# Mutating a minibinder against a phage tail assembly chaperone

A helical tyrosine, met by four binder side chains, is the landmark of this site on a phage tail assembly chaperone from Peptoniphilaceae. The binder is a 66-residue miniprotein. All structures and binding changes here are computed, not measured.

Target sequence: MALNAKELIKKRDLINQKKNKEIEIEVPDTGTFLFRLPTLEDYEDSEAYAKNRKKQILANNYLIHACCIEPNLRDEELLKEFECKEPVEIVDKIFMIGEITSIADTLVKKAGFDKDNIEVVDKIKN

Starting binder: MEEIILEFKSRMSFANNLYYLRFARAASKGDEELLEKTAEKYIEKVKEAVDEFIEEMKEYLRRENQ

Backbone model:
Amino acid sequence: MALNAKELIKKRDLINQKKNKEIEIEVPDTGTFLFRLPTLEDYEDSEAYAKNRKKQILANNYLIHACCIEPNLRDEELLKEFECKEPVEIVDKIFMIGEITSIADTLVKKAGFDKDNIEVVDKIKN
Amino acid sequence: MEEIILEFKSRMSFANNLYYLRFARAASKGDEELLEKTAEKYIEKVKEAVDEFIEEMKEYLRRENQ
Repeated sequence: MALNAKELIKKRDLINQKKNKEIEIEVPDTGTFLFRLPTLEDYEDSEAYAKNRKKQILANNYLIHACCIEPNLRDEELLKEFECKEPVEIVDKIFMIGEITSIADTLVKKAGFDKDNIEVVDKIKN
Repeated sequence: MEEIILEFKSRMSFANNLYYLRFARAASKGDEELLEKTAEKYIEKVKEAVDEFIEEMKEYLRRENQ
């Protein structure tokens, strides 16, 4: 039997949590990082950031910095300890270039291929 | 030489992720013209990355031969 309106209202907090999906990514020998999913606007901002600095490899760095929730990559003490002039620089200080690429790929995979949220419906492609 | 390869991989990964989302948006709107324009821009971006990679690799090989 499908949900009635009162049952749907009771699920409001769960529904909002689903829309604000966050993922954990484990980076070997470094730790676990919590991210929000990137949007197309995040990617466009990342491209602009890298273009403005004439260094296209920085686009992934910006994306990771923008989407990382925990640890706080804007923390003043953290940035001082790693001698960062601007916040995005921390990404190169804590991650290898291959790790940066892998993290960025994982984020887009979860954003674009989230089929696991929809199952059990014959008329919808699984 | 490994740095050149890793930078190419990073650039291609970003380009593929960006254009994956642009293709998805164009397809969801059913906009065939936007889809074709997006494909043209993707091909240009890929060619730019490949051309720069090849140029860097050629410079590396010239230094090895001196």

The binder's first helix lays Phe14, Asn17, Leu18 and Leu21 against that tyrosine, target Tyr43. Each trial mutates the template, meaning the best binder so far, and is compared with it.

## Trial 1: Leu21 to Phe, Ala24 to Gln

Q: Is this variant predicted to bind worse than the template?

A: Yes, worse. Leu21 rests against target Leu40 and Tyr43, while Ala24 has no steady contact. The variant cannot be placed reliably, so contacts do not explain the loss. The template stays.

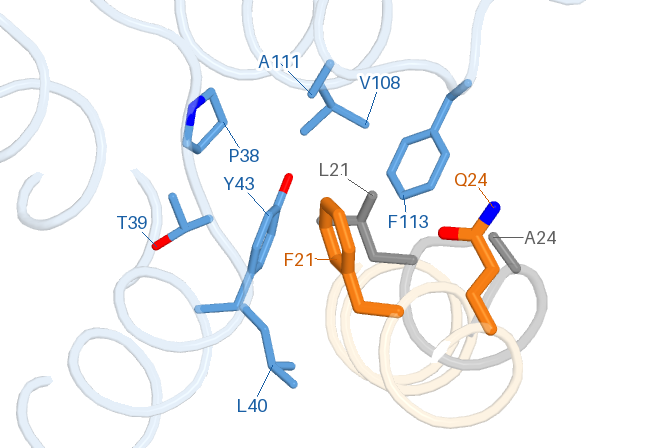
Leu21 to Phe and Ala24 to Gln (old side chains gray, new orange), with target Leu40, Tyr43 and Phe113 in blue. The close-ups each come from a single predicted structure, whose polar contacts are dashed; the text counts only contacts that most of the models share.

## Trial 2: Ser10 to Asp, Leu21 to Phe

Q: Assume both mutations are introduced. Is binding predicted to drop?

A: No, it is predicted to rise, and this becomes the template. Asp10 keeps serine's contact with target Ile57 and hydrogen bonds to Asn60, adding packing against target Asn60 and Ile97 and a hydrogen bond to Thr101. The larger Phe21 retains target Leu40 and Tyr43 and also reaches Thr39 and Phe113. Binder Glu7 now meets target Ile97.

A carboxylate accepting extra hydrogen bonds and a ring covering more nonpolar surface could both help. Neither is isolated, and trial 1 shows that Phe21 does not guarantee a gain.

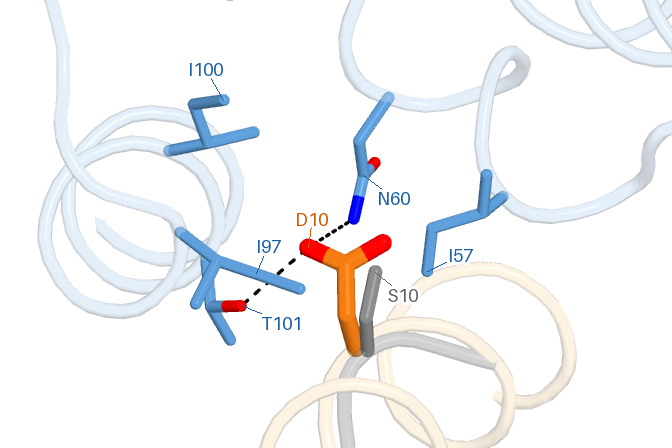
Ser10 to Asp, with target Asn60, Ile97 and Thr101.

## Trial 3: Glu7 to His, Asp10 to Ala, Phe21 to Val

Q: Are these mutations expected to increase affinity?

A: No; a large decrease is expected, and the template stands. No dependable pose emerges. Alanine cannot reproduce Asp10's side-chain hydrogen bonding, and valine probably covers less of Phe21's patch. The effect of replacing Glu7, beside target Ile57 and Ile97, is unresolved.

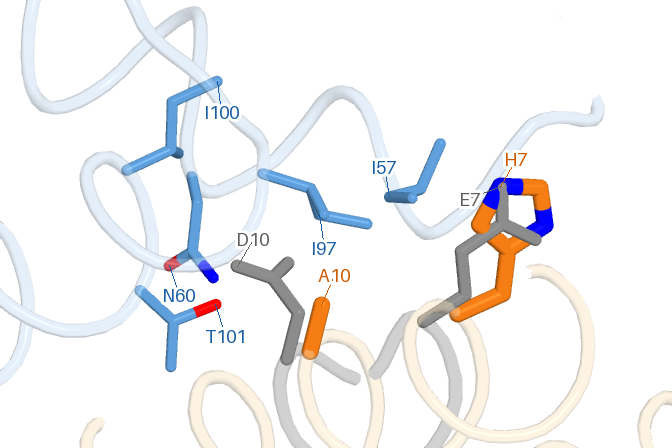
Asp10 to Ala and Glu7 to His, with target Ile57, Asn60 and Thr101.

## Trial 4: Asp10 to Arg, Phe14 to Lys

Q: Is modelled binding worse than the template's?

A: Yes, far worse, so neither is kept. Phe14 lies against target Tyr43, Ser46, Glu47, Ala59 and Asn60. The new placement is uncertain, but lysine probably fills that space poorly, and arginine cannot accept hydrogen bonds as Asp10 does.

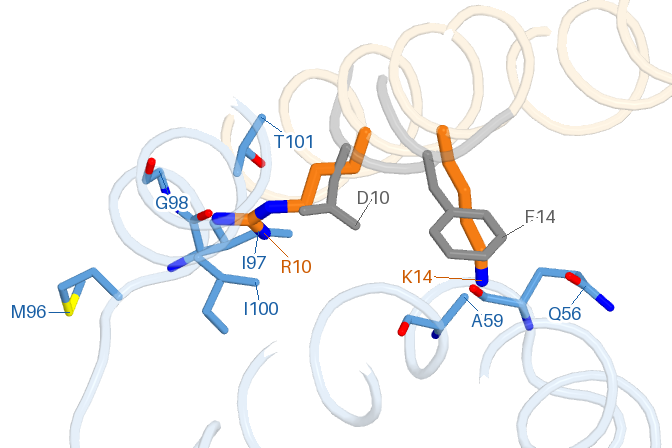
Phe14 to Lys and Asp10 to Arg, overlaid on the template's pose, with target Ala59 and Thr101.

## Trial 5: Phe14 to Ala, Asn17 to Met

Q: Suppose this pair is introduced. Is binding predicted to drop?

A: Yes, steeply, and the pair is discarded. Without a trustworthy pose, the cause is inferred: alanine removes Phe14's ring, and methionine cannot donate Asn17's hydrogen bond to target Asp105.

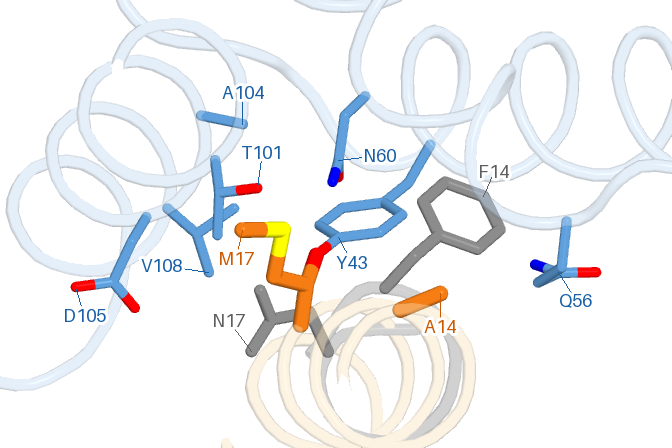
Asn17 to Met and Phe14 to Ala, with target Tyr43 and Asp105.

## Trial 6: Leu6 to Phe, Arg25 to Leu

Q: Is this pair expected to raise affinity?

A: No; a large fall is expected, leaving the template unchanged. Leu6 touches target Ile97, and Arg25 touches target Leu40. Nonpolar replacements look reasonable beside such partners, yet the variant has no clear placement, and the contacts leave the loss unexplained.

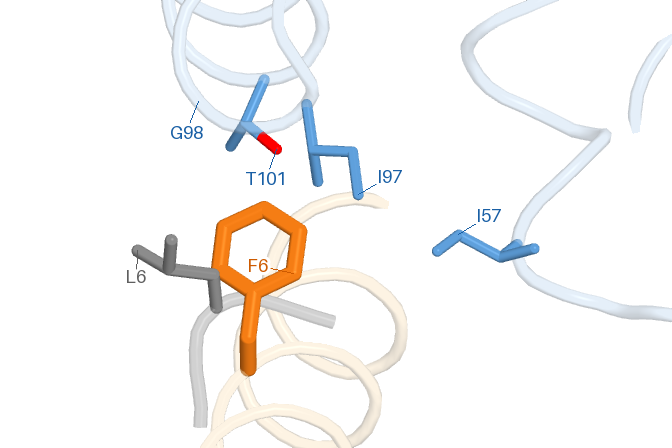
Leu6 to Phe, with target Ile57 and Ile97.

## Trial 7: Arg22 to Asn, Arg25 to His

Q: Is this variant computed to bind worse than the template?

A: Yes, much worse, and it is set aside. Arg22 forms salt bridges with target Glu44 and Glu47, which neutral asparagine cannot. The new contacts are uncertain, but losing positive charge near this acidic patch is a plausible cost.

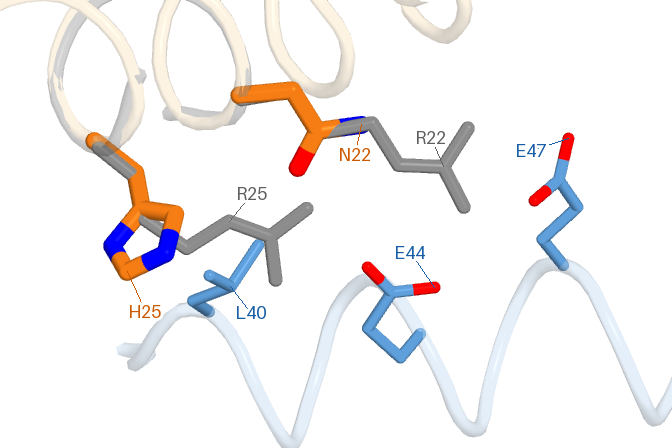
Arg22 to Asn and Arg25 to His, overlaid on the template's pose, with target Leu40, Glu44 and Glu47.

## Trial 8: Tyr20 to Ala, Asp31 to Ser

Q: Assume both are introduced. Is binding predicted to drop?

A: No, it is predicted to rise, and both enter the template. Ala20 touches target Phe113 as tyrosine did, suggesting that the ring is dispensable. Binder position 31, in a loop, has no steady target contact before or after. The contacts do not explain the gain.

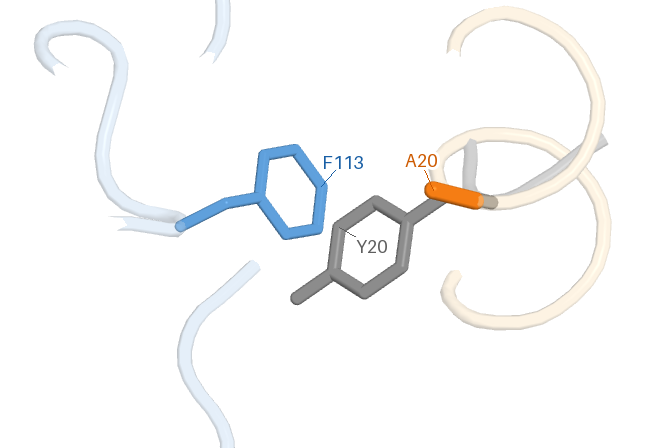
Tyr20 to Ala, with target Phe113.

## Trial 9: Asn17 to Gly, Phe21 to Asn

Q: Are these mutations expected to increase affinity?

A: No; a large decrease is expected, and neither is retained. The pose is unresolved. Glycine removes the side chain meeting target Tyr43, Val108 and Asp105 and may loosen the helix, while polar Asn21 probably suits its largely nonpolar patch poorly.

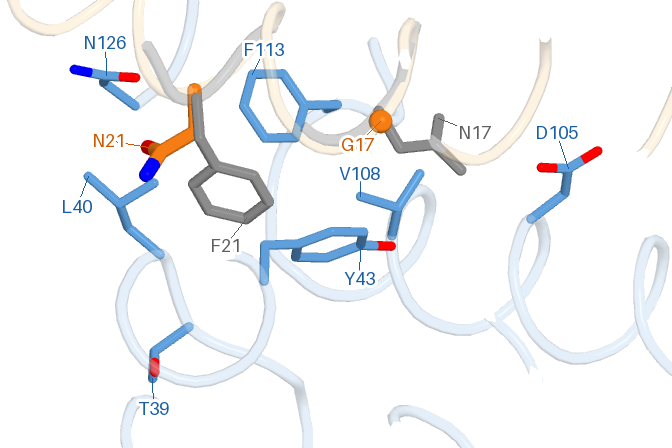
Phe21 to Asn and Asn17 to Gly, overlaid on the template's pose, with target Tyr43 and Asp105.

## Trial 10: Asp10 to Asn, Ser13 to Tyr, Arg22 to Tyr

Q: Is predicted binding worse than the template's?

A: Yes, far worse, so the template holds. Ser13 hydrogen-bonds to target Asp105, where tyrosine may be too bulky. Asp10's charge and Arg22's salt bridges also go. With three mutations and no reliable pose, the loss cannot be apportioned.

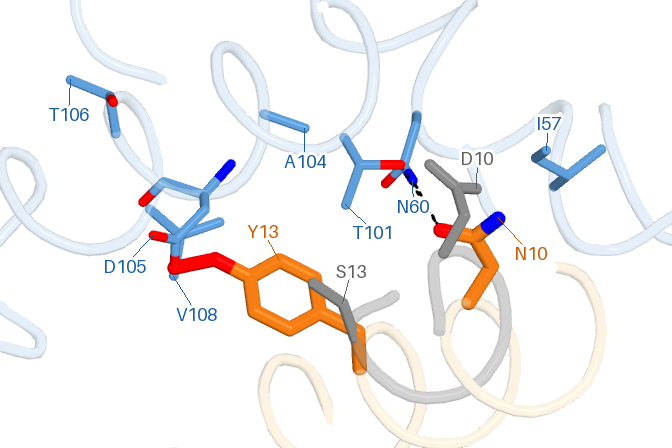
Asp10 to Asn and Ser13 to Tyr, with target Asn60, Thr101 and Asp105.

## Trial 11: Asn17 to Lys, Phe21 to His

Q: With both introduced, is binding predicted to drop?

A: Yes, sharply, and both are dropped. Lysine could in principle pair with Asn17's partner, target Asp105, but no convincing pose supports this. It may be too long, and histidine may be too polar to replace Phe21.

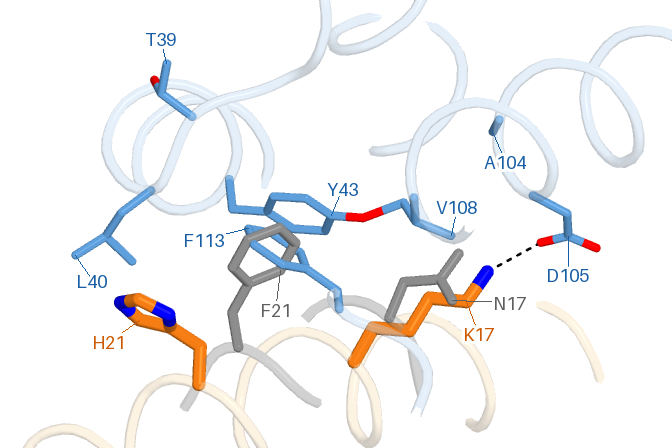
Phe21 to His and Asn17 to Lys, with target Tyr43, Asp105 and Phe113.

## Trial 12: Glu3 to Gln, Arg11 to Asp, Arg25 to Lys

Q: Is this trio expected to increase affinity?

A: Yes, an increase is expected, and all three join the template. Gln3 grazes target Ile97, whereas Glu3 had no steady partner. Asp11 and Lys25 preserve the arginines' contacts with target Gln56 and Leu40, respectively. Binder Arg22 even loses its salt bridge to target Glu47, so the contacts offer no clear explanation.

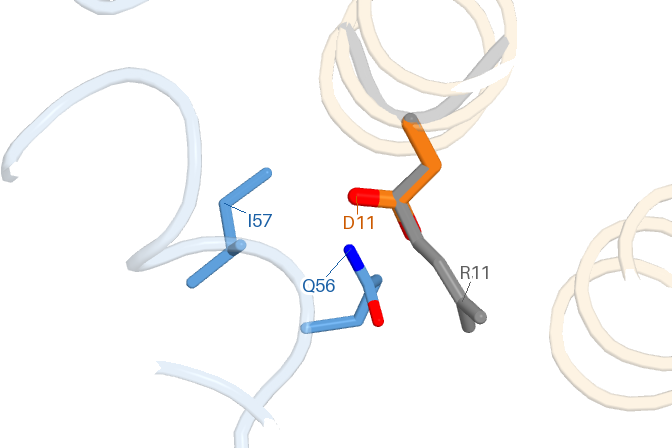
Arg11 to Asp, with target Gln56 and Ile57.

## Trial 13: Phe14 to Trp, Arg22 to Val

Q: Is this variant predicted to bind worse than the template?

A: Yes, much worse, and it is not adopted. Its placement is doubtful. Tryptophan, though aromatic, may overfill Phe14's space, and valine cannot keep Arg22's remaining salt bridge to target Glu44.

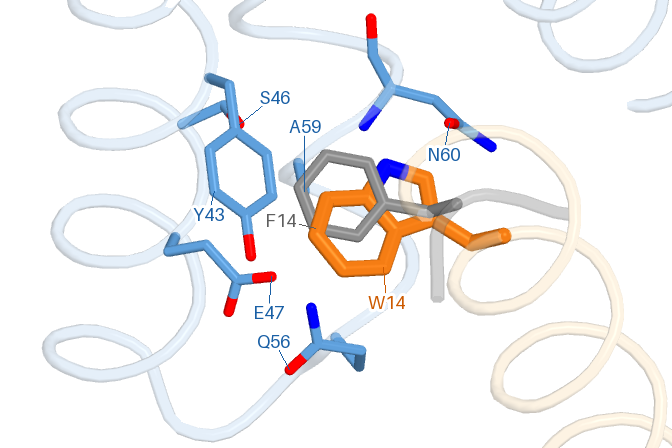
Phe14 to Trp, with target Tyr43, Ala59 and Asn60.

## Trial 14: Glu7 to Tyr, Phe14 to Lys, Lys25 to Trp

Q: Assume all three are introduced. Is binding predicted to drop?

A: Yes, greatly, so the template remains. No pose is well supported. As in trial 4, a charged chain replaces the ring beside target Tyr43, a likely penalty, although added bulk near target Ile57 and Leu40 may contribute.

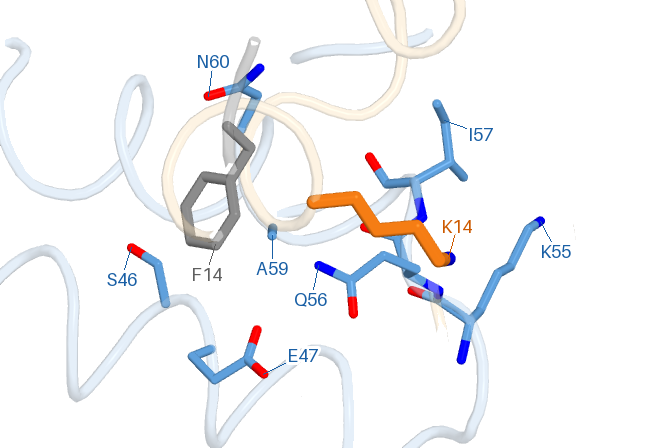
Phe14 to Lys, overlaid on the template's pose, with target Glu47, Ala59 and Asn60.

## Trial 15: Leu6 to Met, Phe21 to Val

Q: Is this pair expected to improve affinity?

A: No; a large decline is expected, and neither carries forward. The new contacts are unclear. Valine is probably too short to span target Leu40, Tyr43 and Phe113, though replacing Leu6 beside target Ile97 may also matter.

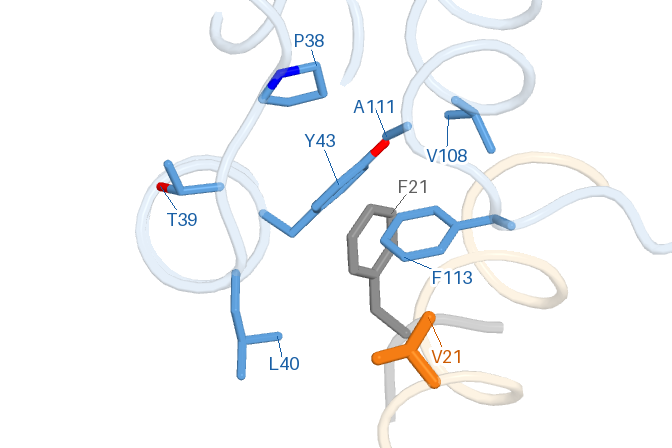
Phe21 to Val, with target Leu40, Tyr43 and Phe113.

## Trial 16: Glu7 to Tyr, Leu18 to Val

Q: Is modelled binding worse than the template's?

A: Yes, far worse, and the template is kept. Leu18 leans on target Tyr43 and Glu47. The variant's geometry is uncertain, but valine is shorter and less helix-friendly, and Tyr7 may crowd target Ile57 and Ile97.

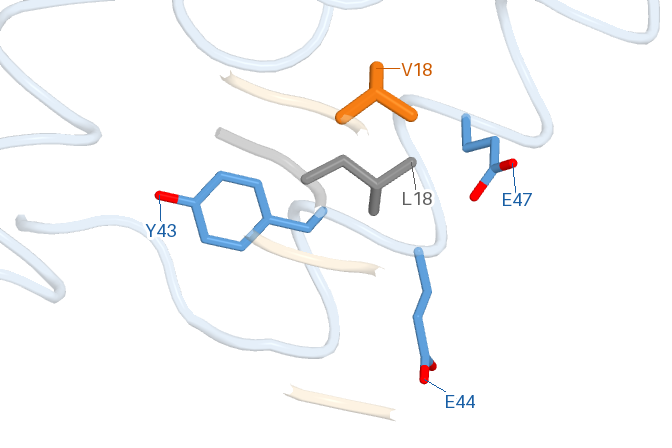
Leu18 to Val, with target Tyr43, Glu44 and Glu47.

## What this target wants from a binder

The best design comes from trial 12 and carries Glu3 to Gln, Ser10 to Asp, Arg11 to Asp, Tyr20 to Ala, Leu21 to Phe, Arg25 to Lys and Asp31 to Ser. Its interface is confidently modelled, and its predicted binding is far better than the starting binder's.

Final binder: MEQIILEFKDDMSFANNLYAFRFAKAASKGSEELLEKTAEKYIEKVKEAVDEFIEEMKEYLRRENQ

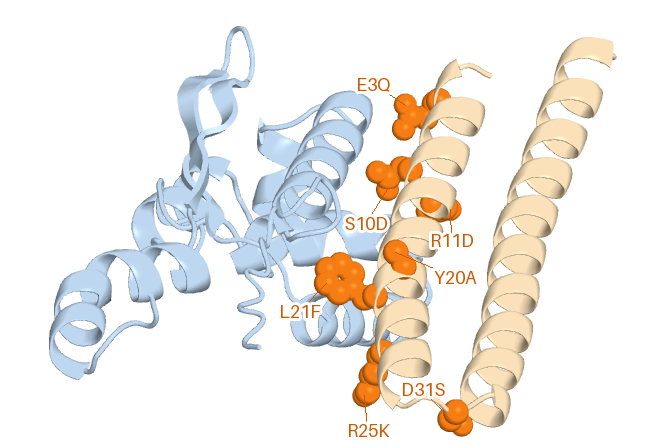
The final complex, with the target pale blue, the binder pale orange and side chains that differ from the start as orange spheres.

The predictions favor a helix presenting Phe14, Leu18 and Phe21 around target Tyr43, with Leu6 and Glu7 against target Ile97. Short polar side chains supply hydrogen bonds: Asp10 to target Asn60 and Thr101, and Ser13 and Asn17 to target Asp105. Positive Arg22 and, from the second helix, Lys45 pair with target Glu44 and Glu47, respectively. Alanine suffices at binder position 20.

Because the mutations come in groups, preferences at single positions remain inferences. On the binder, the predictions argue against small or polar residues at 21, against shrinking, enlarging or charging Phe14, against replacing the short hydrogen-bonding side chains at 10, 13 and 17, and against removing the positive charge at 22.